# Interface edits in a minibinder designed against PhoB

The target came from PhoB, the transcriptional regulator of the bacterial phosphate regulon.

Target sequence: MLKKVFICEDEPAIAKLIKLRLNADGFKDITIFDNGEKLCEHIKGEKPDLLLLDVMIPGIDGMTILKTLKGDDSSKHVKVIMLTALSKEADIVKCLDMGADDYITKPFSPAELSSRVKKILR

Starting binder, 85 residues: GEIIITFEITEENGKLDMERSSDADNLTPEQRAAVREIVSASAQEVRSVFKKHKARAVRAILIIEIDGGKVTFDLDFNIEERKRQ

The predicted pose of the binder on its target:
Amino acid sequence: MLKKVFICEDEPAIAKLIKLRLNADGFKDITIFDNGEKLCEHIKGEKPDLLLLDVMIPGIDGMTILKTLKGDDSSKHVKVIMLTALSKEADIVKCLDMGADDYITKPFSPAELSSRVKKILR
Amino acid sequence: GEIIITFEITEENGKLDMERSSDADNLTPEQRAAVREIVSASAQEVRSVFKKHKARAVRAILIIEIDGGKVTFDLDFNIEERKRQ
């Protein structure tokens, strides 16, 4: 597949599992960021088709990044799936209201992630 | 799927155990490397889930499917919470 996927996740095991599963699904263009500031700097020059974005990351937090991307005409087209350890309904509603295209609660199965990624990138 | 490999991965009392419940035969070197990488990442994630949830135990089923030279997998968790007193 020719789709460009960014993953912003600071936990190495989770990031590796996501990449391994997406590679198995045929997504080859995958870049991992372990820090929100690094992601924000890189995305100024290169936009992905999909961003998998952890809410809790070092640097600029995931909710702030989501708001920034969806509030800017140059990046509001980027599809965003939020990865969250928090399952409170209010937090999930806030993500969706801010423009997240979907969310996944941790821990998640790689098959669940794959299904959501494929749906969004169709 | 031509080959299915199943692992039961358990973290309990700070001890990680892994049990293969089916045998894989005749894997290519590339397939073996992929399987090892998936297993290693899965075990690390089980340990991370155990720590983050302050769990009594985490049990996970890792299913690896090899079909026509393609390797894919899924990992399904069962987390046993500690009782509060």
């Amino acid at each position: 597949m020719l789709k460009k996927v960014f993953i912003c996740e600071d936990e190495p095991a989770i990031a590796k599992l996501i990449k391994l599963r997406l590679n198995a699904d045929g997504f080859k263009d995958i870049t991992i960021f372990d820090n929100g500031e690094k992601l924000c700097e890189h995305i100024k020059g290169e936009k992905p088709d999909l961003l998998l974005l952890d809410v809790m990351i070092p640097g600029i937090d995931g909710m702030t990044i989501l708001k920034t991307l969806k509030g800017d005409d140059s990046s509001k087209h980027v599809k965003v799936i939020m990865l969250t350890a928090l399952s409170k309904e209010a937090d999930i509603v806030k993500c969706l209201d801010m423009g997240a295209d979907d969310y996944i609660t941790k821990p998640f199965s790689p098959a669940e992630l794959s299904s959501r990624v494929k749906k969004i990138l169709r | 799927g031509e080959i299915i490999i199943t692992f039961e991965i358990t973290e309990e009392n700070g001890k990680l155990d892994m049990e293969r419940s089916s045998d894989a035969d005749n894997l290519t070197p590339e397939q073996r490397a992929a399987v090892r990488e998936i297993v290693s990442a899965s075990a690390q994630e089980v340990r991370s889930v155990f720590k983050k949830h302050k769990a009594r135990a985490v049990r996970a089923i890792l299913i690896i499917e090899i079909d026509g030279g393609k390797v894919t997998f899924d990992l399904d968790f069962n987390i046993e919470e500690r009782k509060r007193q």

The site comprised a helical surface, where target I14, L17 and L20 lay among the charged K16 and R21, and a neighboring stretch from target K106 to A111. Target E11 sat in a nearby loop. The binder met this site with helix 1 and strand 4.

All structures and effects on binding were computed rather than measured. Each step edited the working design, meaning the best design up to that point.

## Step 1: S42H+V71M+F73V

In strand 4, F73 lay against target L17, L20, R21 and P110, and its backbone hydrogen-bonded to that arginine. Binder S42 and V71 only grazed target L17 and A24, respectively. The edits were expected to weaken the complex greatly. No reliable binding arrangement emerged. Valine may have left the ring's space unfilled, but the three effects could not be separated.

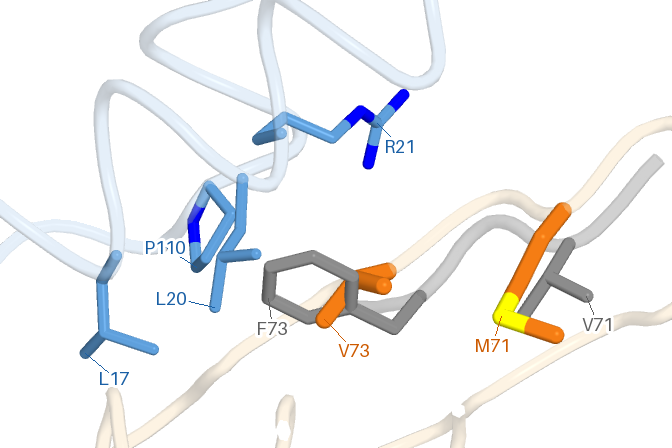
F73V and V71M near target L17, L20, R21 and P110, with old side chains gray, new ones orange and target residues blue. These views use one predicted model apiece and draw its polar contacts as dashes; the text goes by what most predictions agree on, which may be fewer bonds.

## Step 2: E37R+Q44K+K52E

On helix 1, E37 formed a salt bridge with target K16 and touched target L20. Q44 brushed target A13, and K52 paired with target E11. Upon these edits, the complex was predicted to form far less readily. The binder could not be placed with confidence, probably because the two reversals set like charges opposite each other.

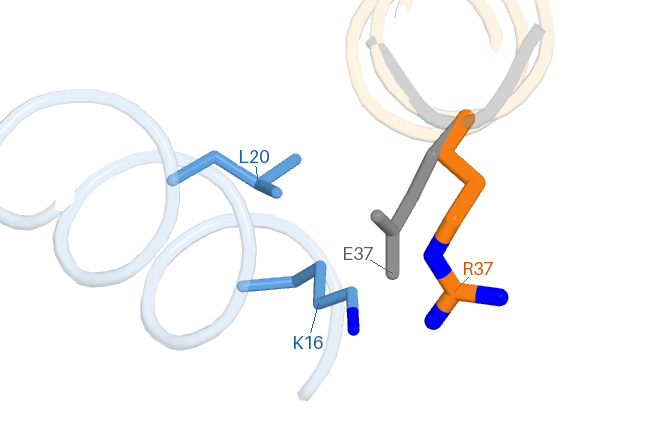
E37R beside target K16 and L20.

## Step 3: A41D+Q44A+V49S

Along helix 1, A41 rested on target K16 and L17, Q44 skimmed target A13, and V49 met target P107. Applied together, the edits were predicted to be highly detrimental to binding. The variant's contacts remained uncertain. Burying an aspartate against leucine and offering serine to a proline ring were both plausible costs.

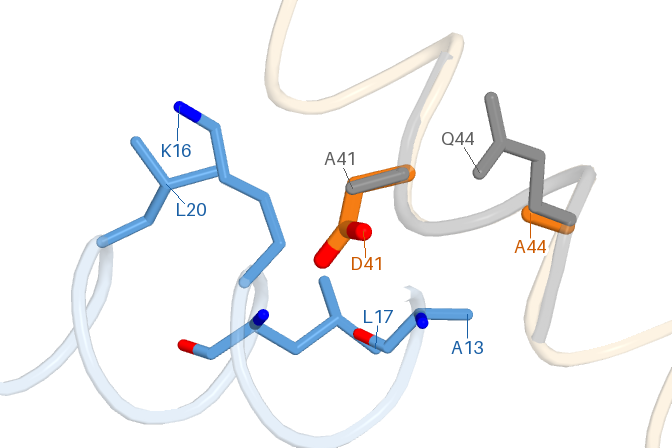
A41D and Q44A with target A13, K16, L17 and L20.

## Step 4: K70N

K70, in strand 4, had no persistent contact with the target. K70N was expected to strengthen the complex and was carried forward. The asparagine only grazed target A24, but nearby binder T72 gained a hydrogen bond to target R21. The benefit may have been indirect, with removal of a positive charge letting the strand settle nearer that arginine.

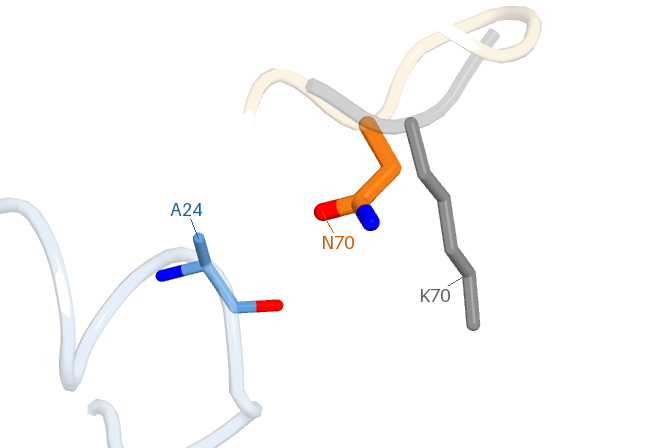
K70N near target A24.

## Step 5: F73R

The ring of F73 sat among target L17, L20, R21 and P110. Upon F73R, the modelled complex formed far less readily and had no dependable geometry. This single edit showed that the position mattered in itself. Arginine probably suited neither the nonpolar leucines and proline nor the positive charge of target R21.

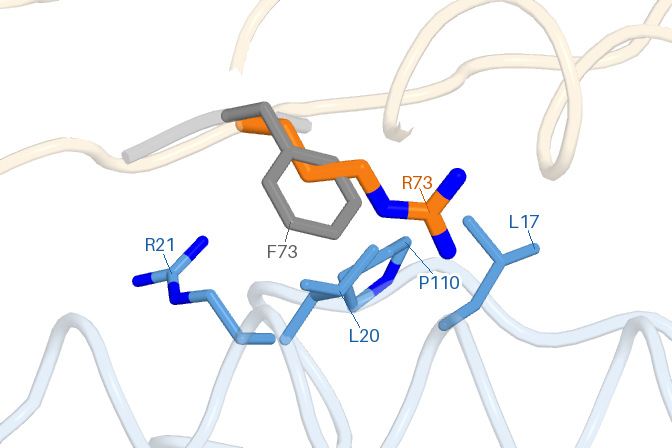
F73R among target L17, L20, R21 and P110.

## Step 6: E8T+V49T+F77W

V49 in helix 1 and F77 in strand 4 both leaned on target P107, while binder E8 in strand 1 made no lasting target contact. The combination was predicted to be highly beneficial for binding, and all three edits entered the working design.

T49 and W77 retained the proline contacts, T8 still made none, and W77 added a hydrogen bond to the backbone of target F108. Tryptophan offers an aromatic face together with an NH donor that phenylalanine lacks. That was a plausible source of the gain, although F77W was not tested alone.

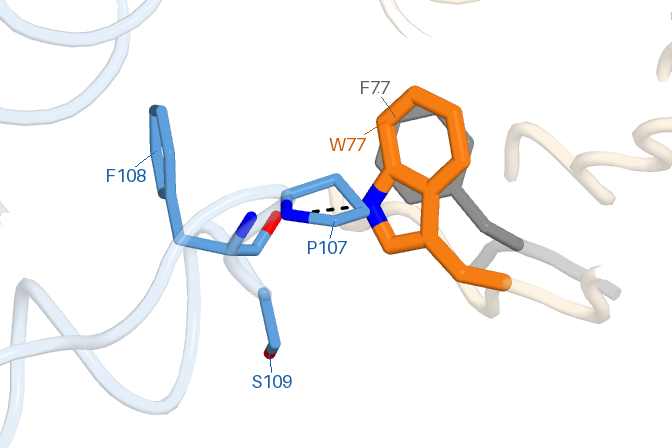
F77W beside target P107, F108 and S109.

## Step 7: F73Y+D74W+W77A

F73 occupied the patch around target L17 and L20. D74 hydrogen-bonded to target S109 and the backbone of target A111, while W77 engaged target P107 and the backbone of target F108. These strand 4 edits were expected to weaken the complex severely. No trustworthy placement was found. An added hydroxyl in a nonpolar patch, lost hydrogen bonds and removal of the indole ring could each have contributed.

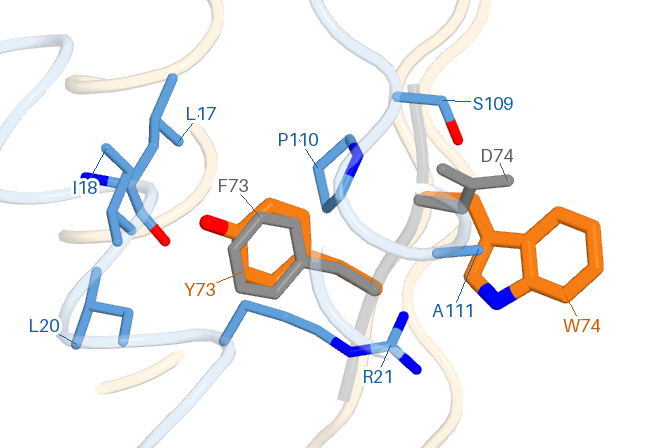
D74W and F73Y with target L17, L20, R21, S109, P110 and A111.

## Step 8: E37Q

E37 paired with target K16 and lay against target L20. Upon E37Q, the complex was predicted to form less readily. Glutamine still touched the lysine, but the salt bridge and leucine contact were gone. Because the two side chains are similar in size, the result suggested that negative charge was useful here.

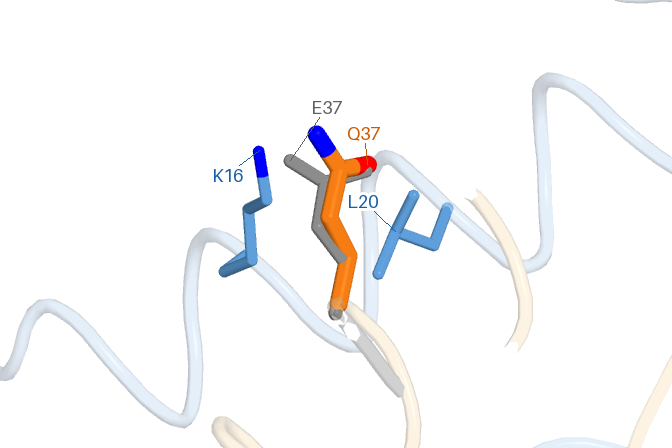
E37Q beside target K16 and L20.

## Step 9: E37Q+L75F+W77V

E37 contacted target K16 and L20, L75 rested on target P110, and W77 met target P107 and F108. In this binder, the set was predicted to be strongly detrimental to binding. Its interface could not be modelled reliably. The loss exceeded that from E37Q alone, suggesting a further cost from crowding at position 75, the missing ring at 77, or both.

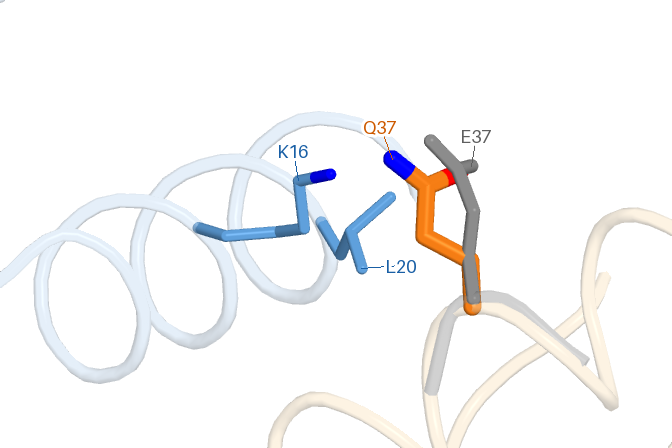
E37Q with target K16 and L20.

## Step 10: A41L

The methyl group of A41 faced target K16 and L17 from helix 1. A41L was expected to leave the complex essentially unchanged and was not adopted at this step. Leucine kept both contacts and reached target A13. However, E37 lost its salt bridge to target K16, and E45 lost contact with target L17, so gains and losses may have cancelled.

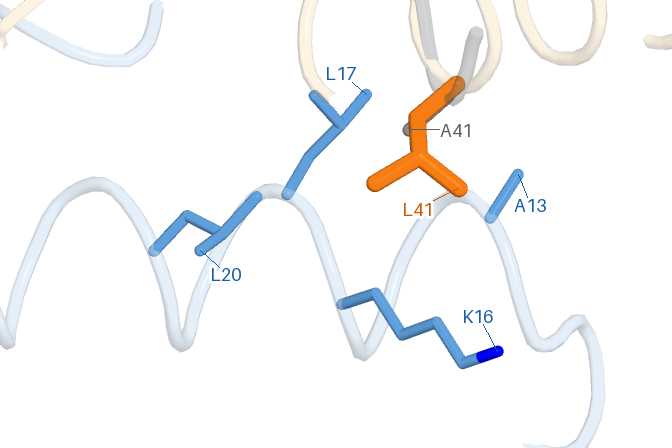
A41L with target A13, K16, L17 and L20.

## Step 11: D74L

D74 lay against target A111, hydrogen-bonding to its backbone and to target S109. Upon D74L, the computed complex formed far less readily. No clear binding mode remained. Aspartate can accept hydrogen bonds from a serine hydroxyl and a backbone NH, whereas a leucine side chain cannot, which probably explained the loss.

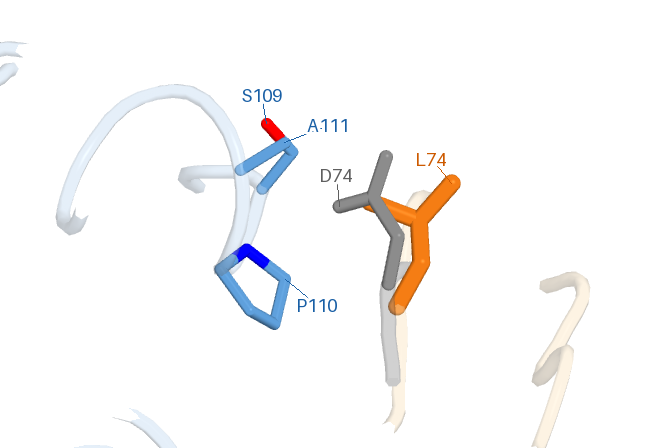
D74L beside target S109, P110 and A111.

## Step 12: H53R+L75Q+W77F

H53, in helix 1, lightly touched target K106 and P107. L75 covered target P110, and W77 contacted target P107 and the backbone of target F108. Together, the edits were predicted to be very detrimental to binding.

R53 gained a hydrogen bond to the backbone of target K106, and binder E45 no longer sat close to the like-charged target E11. Q75 and F77 still touched their respective prolines, but the indole hydrogen bond disappeared. That loss, a polar amide against target P110, or both apparently outweighed the gains.

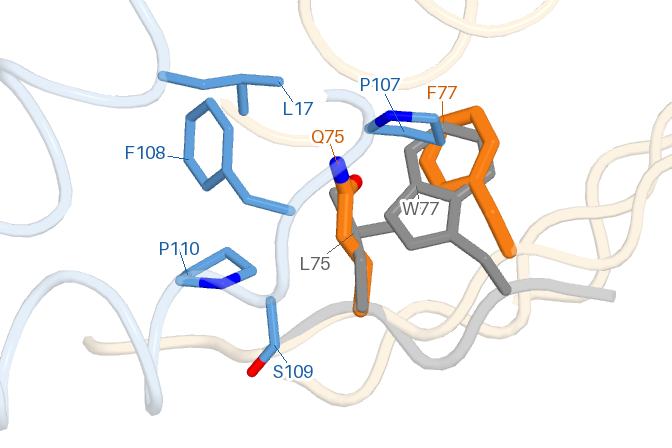
L75Q and W77F with target L17 and P107 through P110.

## Step 13: E37K

The working design still had E37 bridging to target K16 and resting on target L20. E37K was expected to weaken the complex greatly. The new lysine made only a glancing contact with the leucine. Reversing the charge cost more than neutralizing it had, consistent with repulsion from target K16.

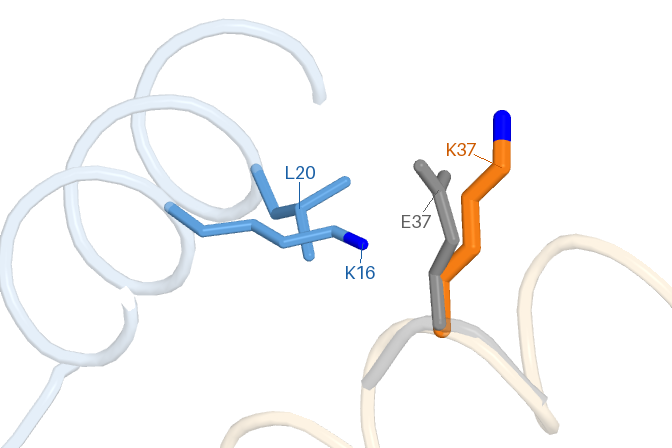
E37K beside target K16 and L20.

## Step 14: A41L+E45W+K83P

A41 touched target K16 and L17. One helical turn along, E45 lay on target I14 and L17, close to the like charge of target E11. K83, in a binder loop, had no stable target contact. Upon these edits, the complex was predicted to form more readily, and all three were carried forward.

L41 added target A13 to its contacts, W45 spanned target I14, L17, P107 and F108, and P83 stayed out of the interface. H53 settled against target P107 and W77 against target F108, although E37 lost its salt bridge. Since A41L alone had been neutral, replacing a poorly placed carboxylate with a broad aromatic surface was the likeliest explanation. Contributions from L41 or P83 could not be excluded.

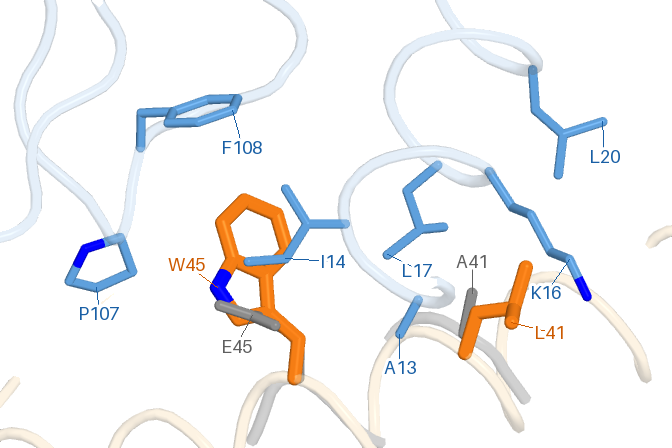
E45W and A41L with target A13, I14, K16, L17, P107 and F108.

## Step 15: S42T+L75I+I79V

S42 skimmed target L17 from helix 1, while L75 and I79 in strand 4 met target P110 and P107, respectively. The edits were predicted to be about neutral for binding and were not kept. All three contacts persisted, probably because each side chain kept its chemical character. H53 gained a hydrogen bond to the backbone of target K106 while T72 lost its bond to target R21, possibly an even exchange.

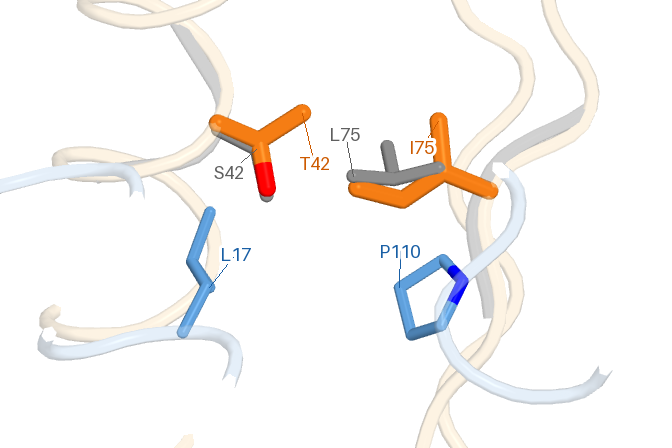
L75I and S42T with target L17 and P110.

## Step 16: S48N+H53R+N70T

On helix 1, S48 hydrogen-bonded to target E11 and H53 rested on target P107. N70 brushed target A24 from strand 4. The edits were expected to leave the complex much as it was, and the working design was retained. N48 kept the hydrogen bond and lay against target E11, R53 only grazed target K106 and P107, and T70 still brushed target A24. These positions seemed to tolerate polar alternatives, although opposing effects could have been hidden.

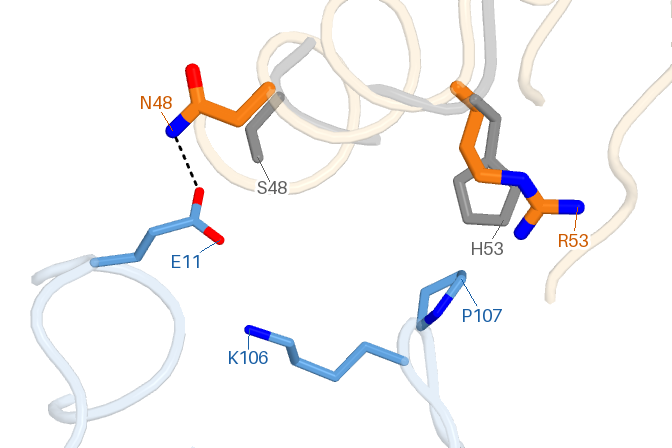
H53R and S48N with target E11, K106 and P107.

## The resulting design

The best design came from step 14 and carried E8T+A41L+E45W+V49T+K70N+F77W+K83P. It was predicted to bind far better than the starting binder, with a confidently modelled interface.

Final sequence: GEIIITFTITEENGKLDMERSSDADNLTPEQRAAVREIVSLSAQWVRSTFKKHKARAVRAILIIEIDGGNVTFDLDWNIEERPRQ

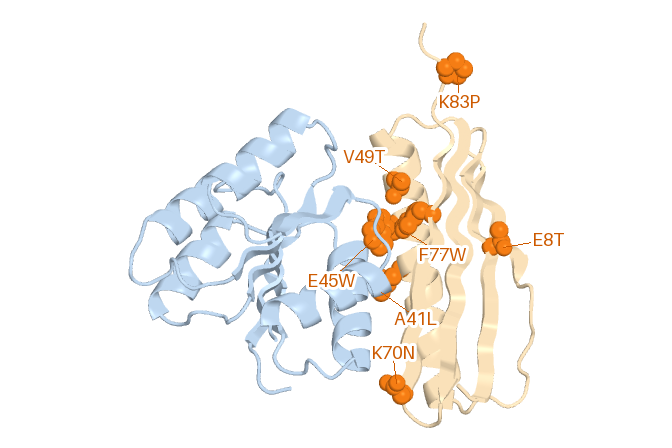
The whole final complex, with the target pale blue, the binder pale orange and side chains that differ from the start shown as orange spheres.

## What the predictions favored against PhoB

On strand 4, the predictions favored phenylalanine at 73, set among target L17, L20, R21 and P110, and aspartate at 74, hydrogen-bonded to target S109 and A111. Single edits supported both. Combined edits pointed to tryptophan at 77 for target P107 and F108, with aliphatic side chains at 75 and 79 against the prolines. Asparagine was preferred to lysine at 70, perhaps because it helped T72 reach target R21.

On helix 1, they favored glutamate at 37 near target K16 and L20, even though the final design lacked that salt bridge. Position 41 accepted alanine or leucine. The best combination placed tryptophan at 45 across target I14, L17, P107 and F108, threonine at 49 on target P107, and a hydrogen-bond donor at 48 and lysine at 52 facing target E11.

The clearest predicted liabilities were positive charge at 37 or 73, neutralizing E37, and leucine in place of D74. Less certain, because they appeared only in combinations, were acidic residues at 41 or 52, a polar residue at 75, and small side chains at 73 or 77.